# Side-chain substitutions in a minibinder against a bacterial DUF427 protein

The starting design is a 92-residue minibinder modelled with one of its β-strands paired against a strand of its target, a bacterial DUF427 domain-containing protein. All structures and binding effects described here are computed predictions, not experimental findings.

Target sequence: MAPHGHRSPESVWDYPRPPATEPDERLVVVEWAGTRIAETTRALRVLETSHPPVFYLPPDDVRTDLLRPTTERSWCEWKGPAVYWDLAAGTDVSPSAAWSYPEPVPAYAPLAGYVAFYPTRVDRCTVDGEPVTAQAGDFYGGWITAEIRGPFKGGPGTRGW

Starting design: PLEFSDGNFADVNLLSKNGEHPIILDVYNSKNRFLYEAWVPFREMVNENGKIVFRIDLEKLRERDEKGYEIVLKYFEDMKKWFEKRGVILKL

Computed backbone of the complex, before any changes:
């Protein structure tokens, strides 16, 4: 068992419904295709019961020049409609690697234009240097670090479509 | 949330990916404990009056997920009302 982390444990079952949005000032880094495609201390962390947190990164701190629009869409009853992005650099492509809420409902207005990444569709995500483990499944993109306690959605019983 | 008459409730997400269009129901009991996640296939169409219709593919759902099938049958009337308030006619 790894040593205990510095941060207090967080059970995802104590997270609120509706989801809460909070600033997170830790250093978030996303790496893909040999480069840092995002680096920020100004992330917004969304907390929703049953899920690891999702980190939403301000577009000014993301290599948005590498994002390509897709036709994929989702709709969340809390946040509203989402759009999905491919990552592309030269011949390297990661399909549907990220999503954004360009016009979130008013309660989630701070997320407008922020970019969230699936950890499984980039090379590495870190929070203050700690590697992130991906939430299981193909739809949810939660970021698991040592202090985050499950069980999490996305395990057995969730099916890819 | 989509509130059910028995006190359970669901969060609702829609996905459009690779030509597939599931309604994702995350069902909880009244004490906020997760019970089940159902991925409900449907087809989107527009009726003669220009209204958006979601027709659930019950046969496909039953083949893939018998518990999801039972959930949809149990809660269909609550689901129908929830979608109707959002301008969508839900049909089996």

In strand 2 of the binder, V12, L14 and S16 form backbone hydrogen bonds with target E77, W75 and R73, while D11 forms a salt bridge with target R17. Binder L15, I24 and W39 gather around target F139, and binder D26, Y28 and E37 make polar contacts across target R17, S50, Y140 and K153. From helix 2, binder W82 rests against target W75. Below, residues belong to the binder unless marked as the target's.

## 1. L2Y

Compared with the starting design, L2Y is predicted to reduce affinity. L2, in strand 1, only grazes target E77, and the tyrosine variant cannot be placed reliably on the target. So slight a contact does not explain the loss, and leucine stays.

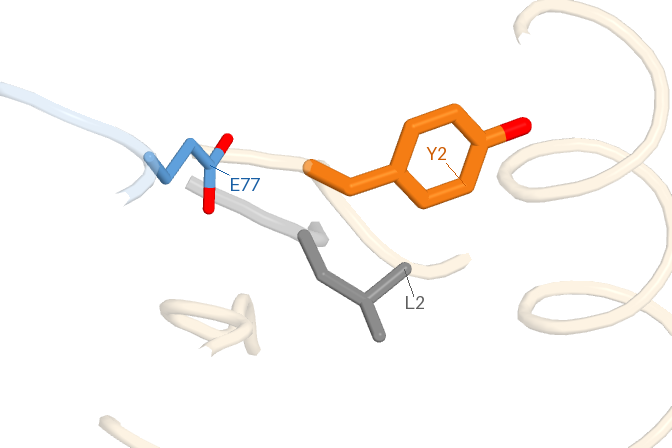
L2Y beside target E77, with the old side chain in gray, the new one in orange and the target's residues in blue. Throughout, dashed lines are the polar contacts of just the one model drawn; some don't hold up in repeat predictions, and the text doesn't count them.

## 2. L15N

With L15N, the binder is expected to bind less readily. L15, in strand 2, lies against target F139, whereas the variant has no dependable pose. A polar amide is probably a poorer partner than leucine for that aromatic ring. The substitution is dropped.

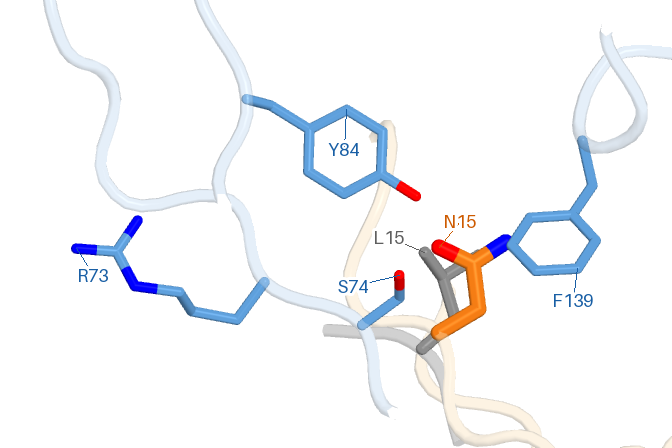
L15N with target R73, S74, Y84 and F139.

## 3. P1Y and Y28D

Together, P1Y and Y28D produce looser predicted binding than the starting design. The terminal P1 rests on target W78, while Y28, in strand 3, hydrogen-bonds to target R17, S50 and K153 and lies against target T49. The variant's placement is uncertain. Aspartate may be too short to replace the tyrosine, but either substitution could be responsible, and neither is kept.

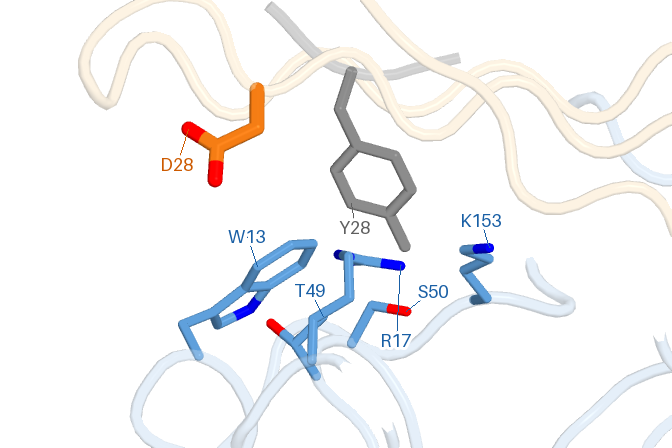
Y28D, with the variant laid onto the earlier design's pose, among target W13, R17, T49, S50 and K153.

## 4. R86Y

The R86Y variant is predicted to engage the target more strongly than the starting design does. R86, in helix 2, has no lasting target contact, but tyrosine joins L14 and W82 against target W75. The added aromatic packing plausibly outweighs losses elsewhere, as D11 leaves target W78 and E37 stops packing against target Y140. This variant becomes the best design so far.

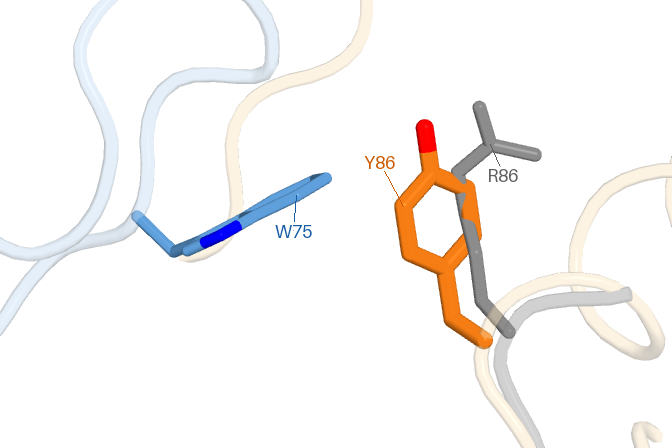
R86Y beside target W75.

## 5. R64K

For the R64K variant, predicted affinity stays level with the best design so far. In helix 1, arginine's backbone hydrogen bond with target R159 gives way to a glancing contact between lysine and target W161. That bond appears to contribute little. R64 is retained.

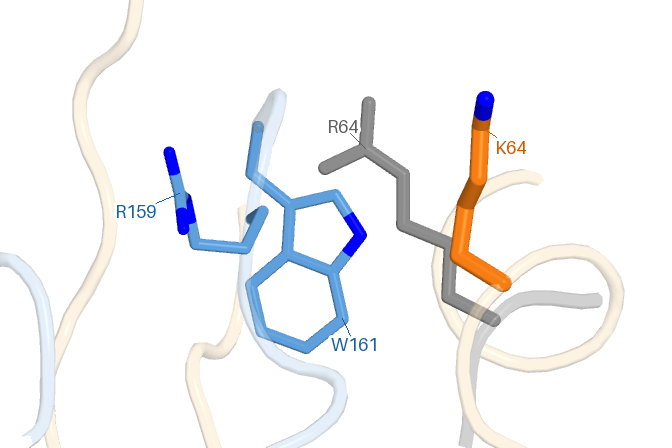
R64K with target R159 and W161.

## 6. L15F and W39D

L15F with W39D is predicted to reduce affinity sharply relative to the best design so far. L15 and W39, the latter in strand 4, both contact target F139, and W39 also meets target W161. No reliable pose emerges for the variant. Aspartate may strip away hydrophobic cover, and phenylalanine may crowd the site, but the effects cannot be separated. Both are discarded.

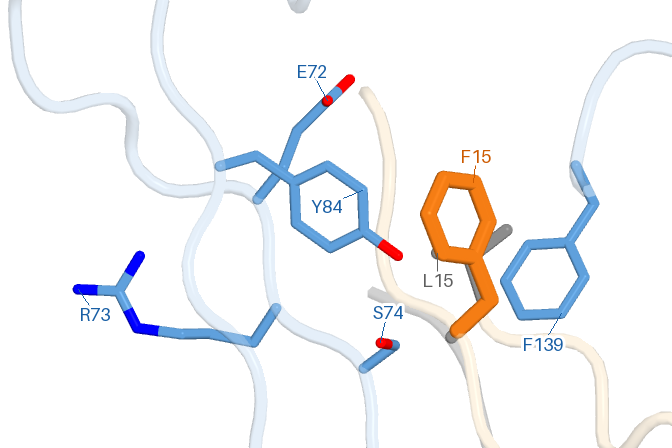
L15F with target E72, R73, S74, Y84 and F139.

## 7. E37Y

Carrying E37Y, the binder is expected to bind less readily than the best design so far. E37, in strand 4, hydrogen-bonds to target Y140. Tyrosine instead packs against target Y140, T158 and R159, and D11 regains packing with target W78. The carboxylate's hydrogen bond seems worth more than this added surface, and glutamate stays.

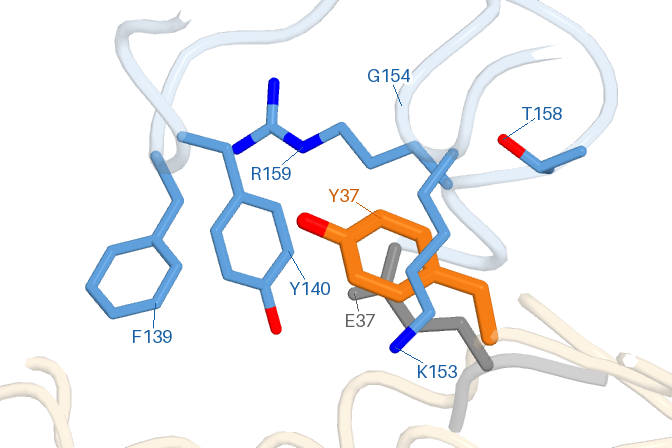
E37Y among target F139, Y140, K153, G154, T158 and R159.

## 8. I24V and R64Y

I24V and R64Y together produce looser modelled binding than the best design so far. In strand 3, the shorter valine gives up isoleucine's packing against target F139 and only brushes target Y140. Y64 grazes target R159 without the former hydrogen bond. Elsewhere, D11 regains target W78 and K17 meets target Y84, but hydrogen bonds from D26 to target Y140 and from Y28 to target S50 disappear. A less well seated strand 3 could explain the result, although neither substitution is tested alone. The pair is dropped.

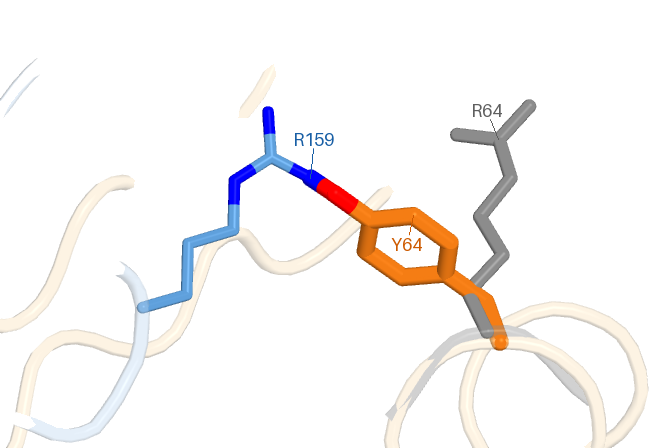
R64Y near target R159, with the old binder laid onto the new pose.

## 9. D11E

The D11E variant is predicted to engage the target more strongly than the best design so far. In strand 2, aspartate forms a salt bridge with target R17 but lies close to the like charges of target E48 and E77. Glutamate keeps the bridge, packs against target R17 and W78, and hydrogen-bonds to that tryptophan. It remains near target E48 but no longer near target E77. The extra methylene probably lets the charge reach a better position, and D11E is carried forward.

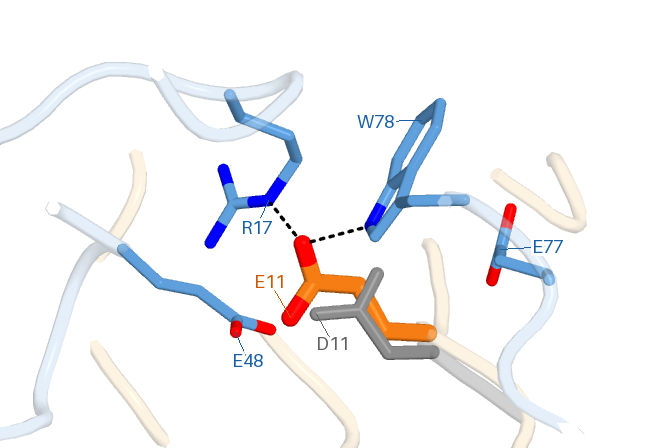
D11E with target R17, E48, E77 and W78.

## 10. N47D and W82F

With N47D and W82F, computed affinity stays level with the best design so far. Position 47, in strand 4, has no persistent target contact in either form. In helix 2, phenylalanine lies against target W75 and E77 as tryptophan does, suggesting that a smaller ring suffices. Neither substitution is adopted.

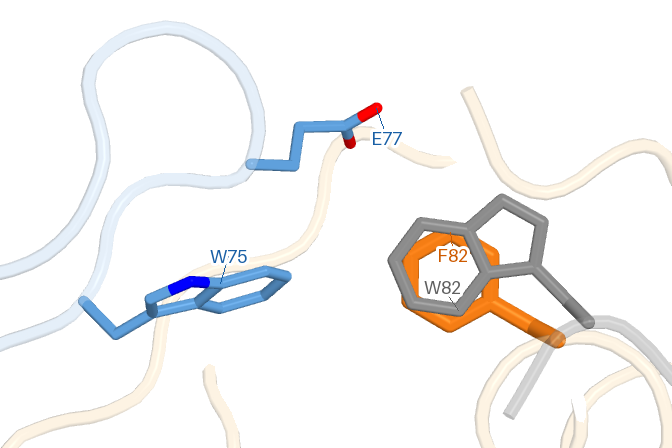
W82F with target W75 and E77.

## 11. E11A

Compared with the best design so far, E11A is predicted to reduce affinity greatly. Alanine loses the salt bridge to target R17, the hydrogen bond to target W78 and the packing against both, leaving only faint contact with target E77 and W78. Removing a charge near target E48 apparently cannot compensate. Read with trial 9, this suggests that both charge and reach matter, and E11 stays.

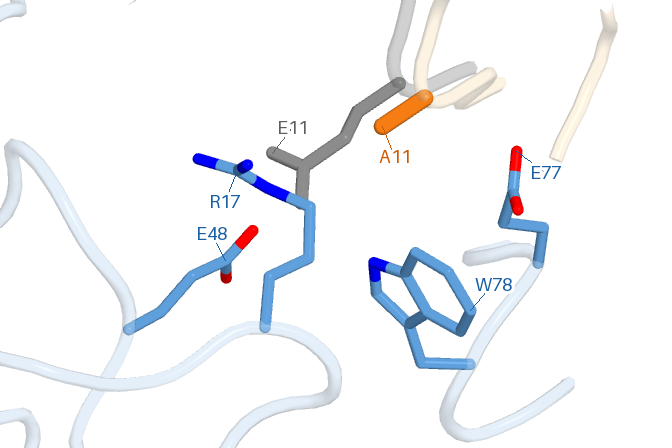
E11A with target R17, E48, E77 and W78.

## 12. Y36L

With Y36L, the binder is expected to bind about as readily as the best design so far. Neither side chain at this strand 4 position holds a steady contact with the target, which fits the neutral result. Tyrosine remains.

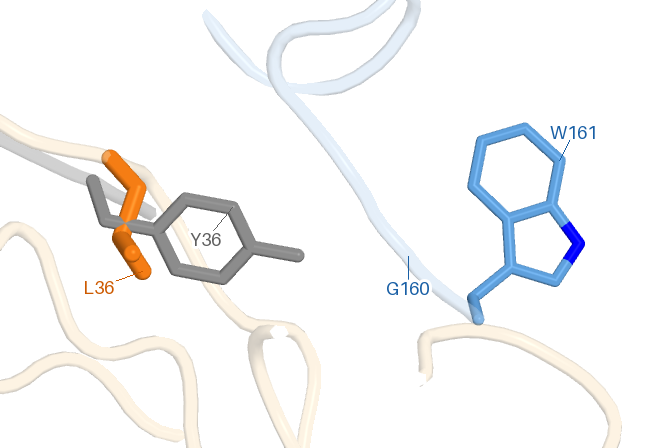
Y36L with target G160 and W161.

## 13. E3K and P22Y

E3K and P22Y together produce much tighter predicted binding than the best design so far. Position 3, in strand 1, has no stable target contact before or after. P22, in strand 3, also has none in this background, and tyrosine only skims target W161.

The gains appear elsewhere: L15 packs against target E72, F34 meets target T158, and E37 pairs with that threonine through a backbone hydrogen bond. Replacing proline may let the sheet settle differently, and the charge reversal may suit the acidic residues around the target's strand. Both ideas are inferences, and neither substitution can be credited alone. The two are carried forward.

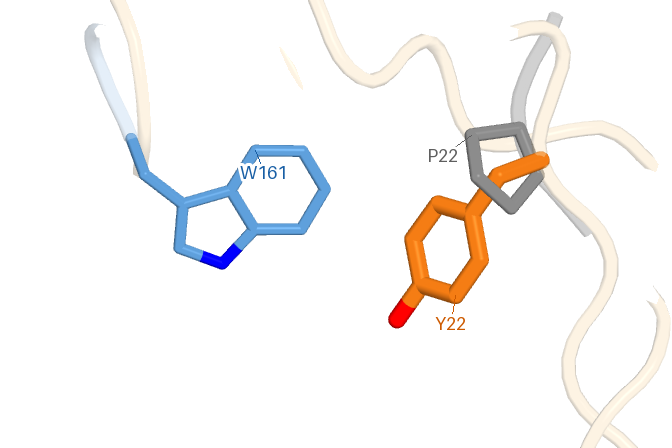
P22Y beside target W161.

## 14. P1M and F34Y

The variant with P1M and F34Y is predicted to engage the target about as strongly as the best design so far. Methionine keeps the packing against target W78 and adds a backbone hydrogen bond with target E77. At loop position 34, either ring lies against target K153 and T158. Meanwhile, the hydrogen bonds from Y36 and E37 to the backbones of target G160 and T158 are lost, as is D65's packing against target G160. Gains and losses may cancel, and the pair is not kept.

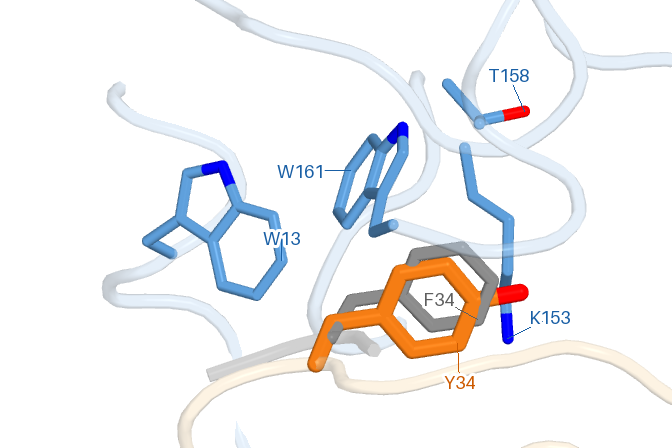
F34Y with target W13, K153, T158 and W161.

## 15. L14V and D65N

For L14V with D65N, modelled affinity stays level with the best design so far. Valine, well suited to β-strands, preserves both the backbone pairing and the packing of strand 2 with target W75. At loop position 65, asparagine keeps contact with target G160 but not target W161, and Y36 loses its hold on target G160. These losses appear tolerable, but neither substitution is adopted.

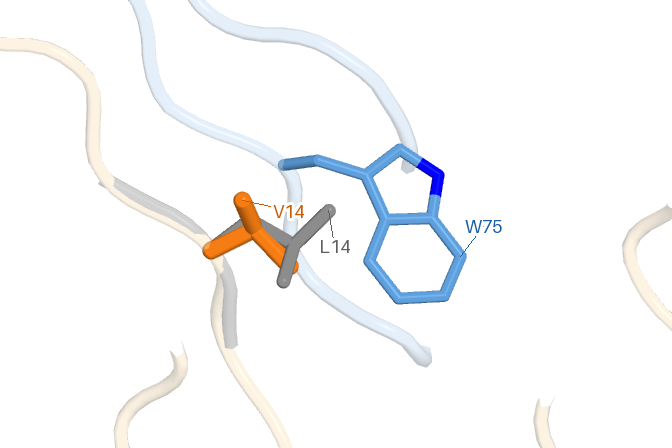
L14V beside target W75.

## 16. P1N and N32E

P1N with N32E is predicted to reduce affinity greatly compared with the best design so far. N1 contacts target E77 and W78 much as methionine does in trial 14. At loop position 32, a hydrogen bond with target R17 becomes a salt bridge. However, E11 loses its hydrogen bond to target W78, Y36 its bond to target G160, and E37 its packing against target Y140. E32 might compete with E11 for the target's arginine, although P1N cannot be excluded as the cause. Both are discarded.

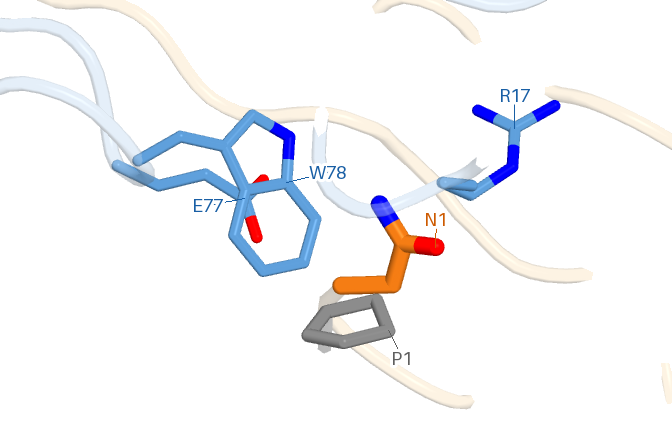
P1N with target R17, E77 and W78.

## 17. F34W

With F34W, the binder is expected to bind about as readily as the best design so far. The larger ring in this loop stays against target K153 and exchanges target T158 for target W13. E11 loses a salt bridge with target K153, and E37 its backbone bond with target T158. The new packing may simply offset these losses, and F34 remains.

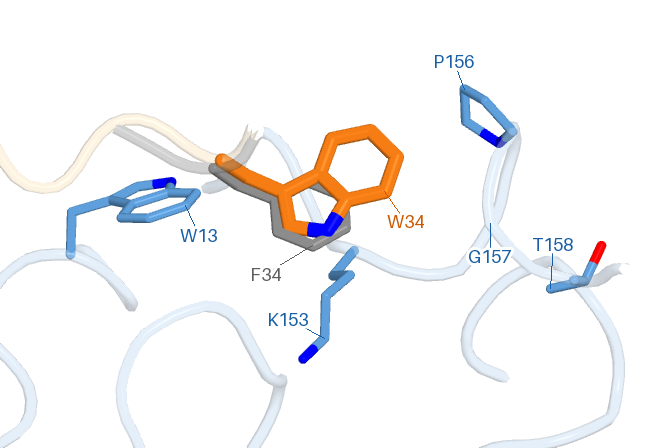
F34W among target W13, K153, P156, G157 and T158.

## The final design and what the target favors

The best design overall comes from trial 13 and carries E3K, D11E, P22Y and R86Y. It is predicted to bind far better than the starting design, and its interface is modelled with confidence.

Final design: PLKFSDGNFAEVNLLSKNGEHYIILDVYNSKNRFLYEAWVPFREMVNENGKIVFRIDLEKLRERDEKGYEIVLKYFEDMKKWFEKYGVILKL

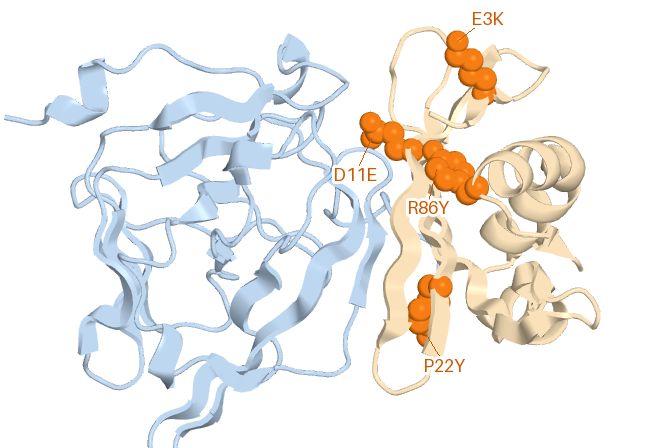
The whole final complex, with the target in pale blue, the binder in pale orange and side chains that differ from the start as orange spheres.

The predictions favor a binder that pairs its backbone with the target through positions 12, 14 and 16 and covers the nearby aromatic residues. Target F139 is served by hydrophobic side chains at 15, 24 and 39, and target W75 by tyrosine at 86 alongside an aliphatic residue at 14 and an aromatic one at 82. Position 11 favors glutamate, which reaches both target R17 and W78. D26, Y28 and E37 supply polar contacts around target Y140 and K153. K3 and Y22 are favored as a pair, while position 34 accepts each aromatic ring tried.

The predictions argue against shortening position 11, placing asparagine at 15, or introducing tyrosine at 2 or 37. With less certainty, because these substitutions come in pairs, they also disfavor new acidic residues at 28, 32 and 39, and valine at 24 combined with tyrosine at 64. Added bulk or an extra salt bridge is best judged by what happens to the contacts around it.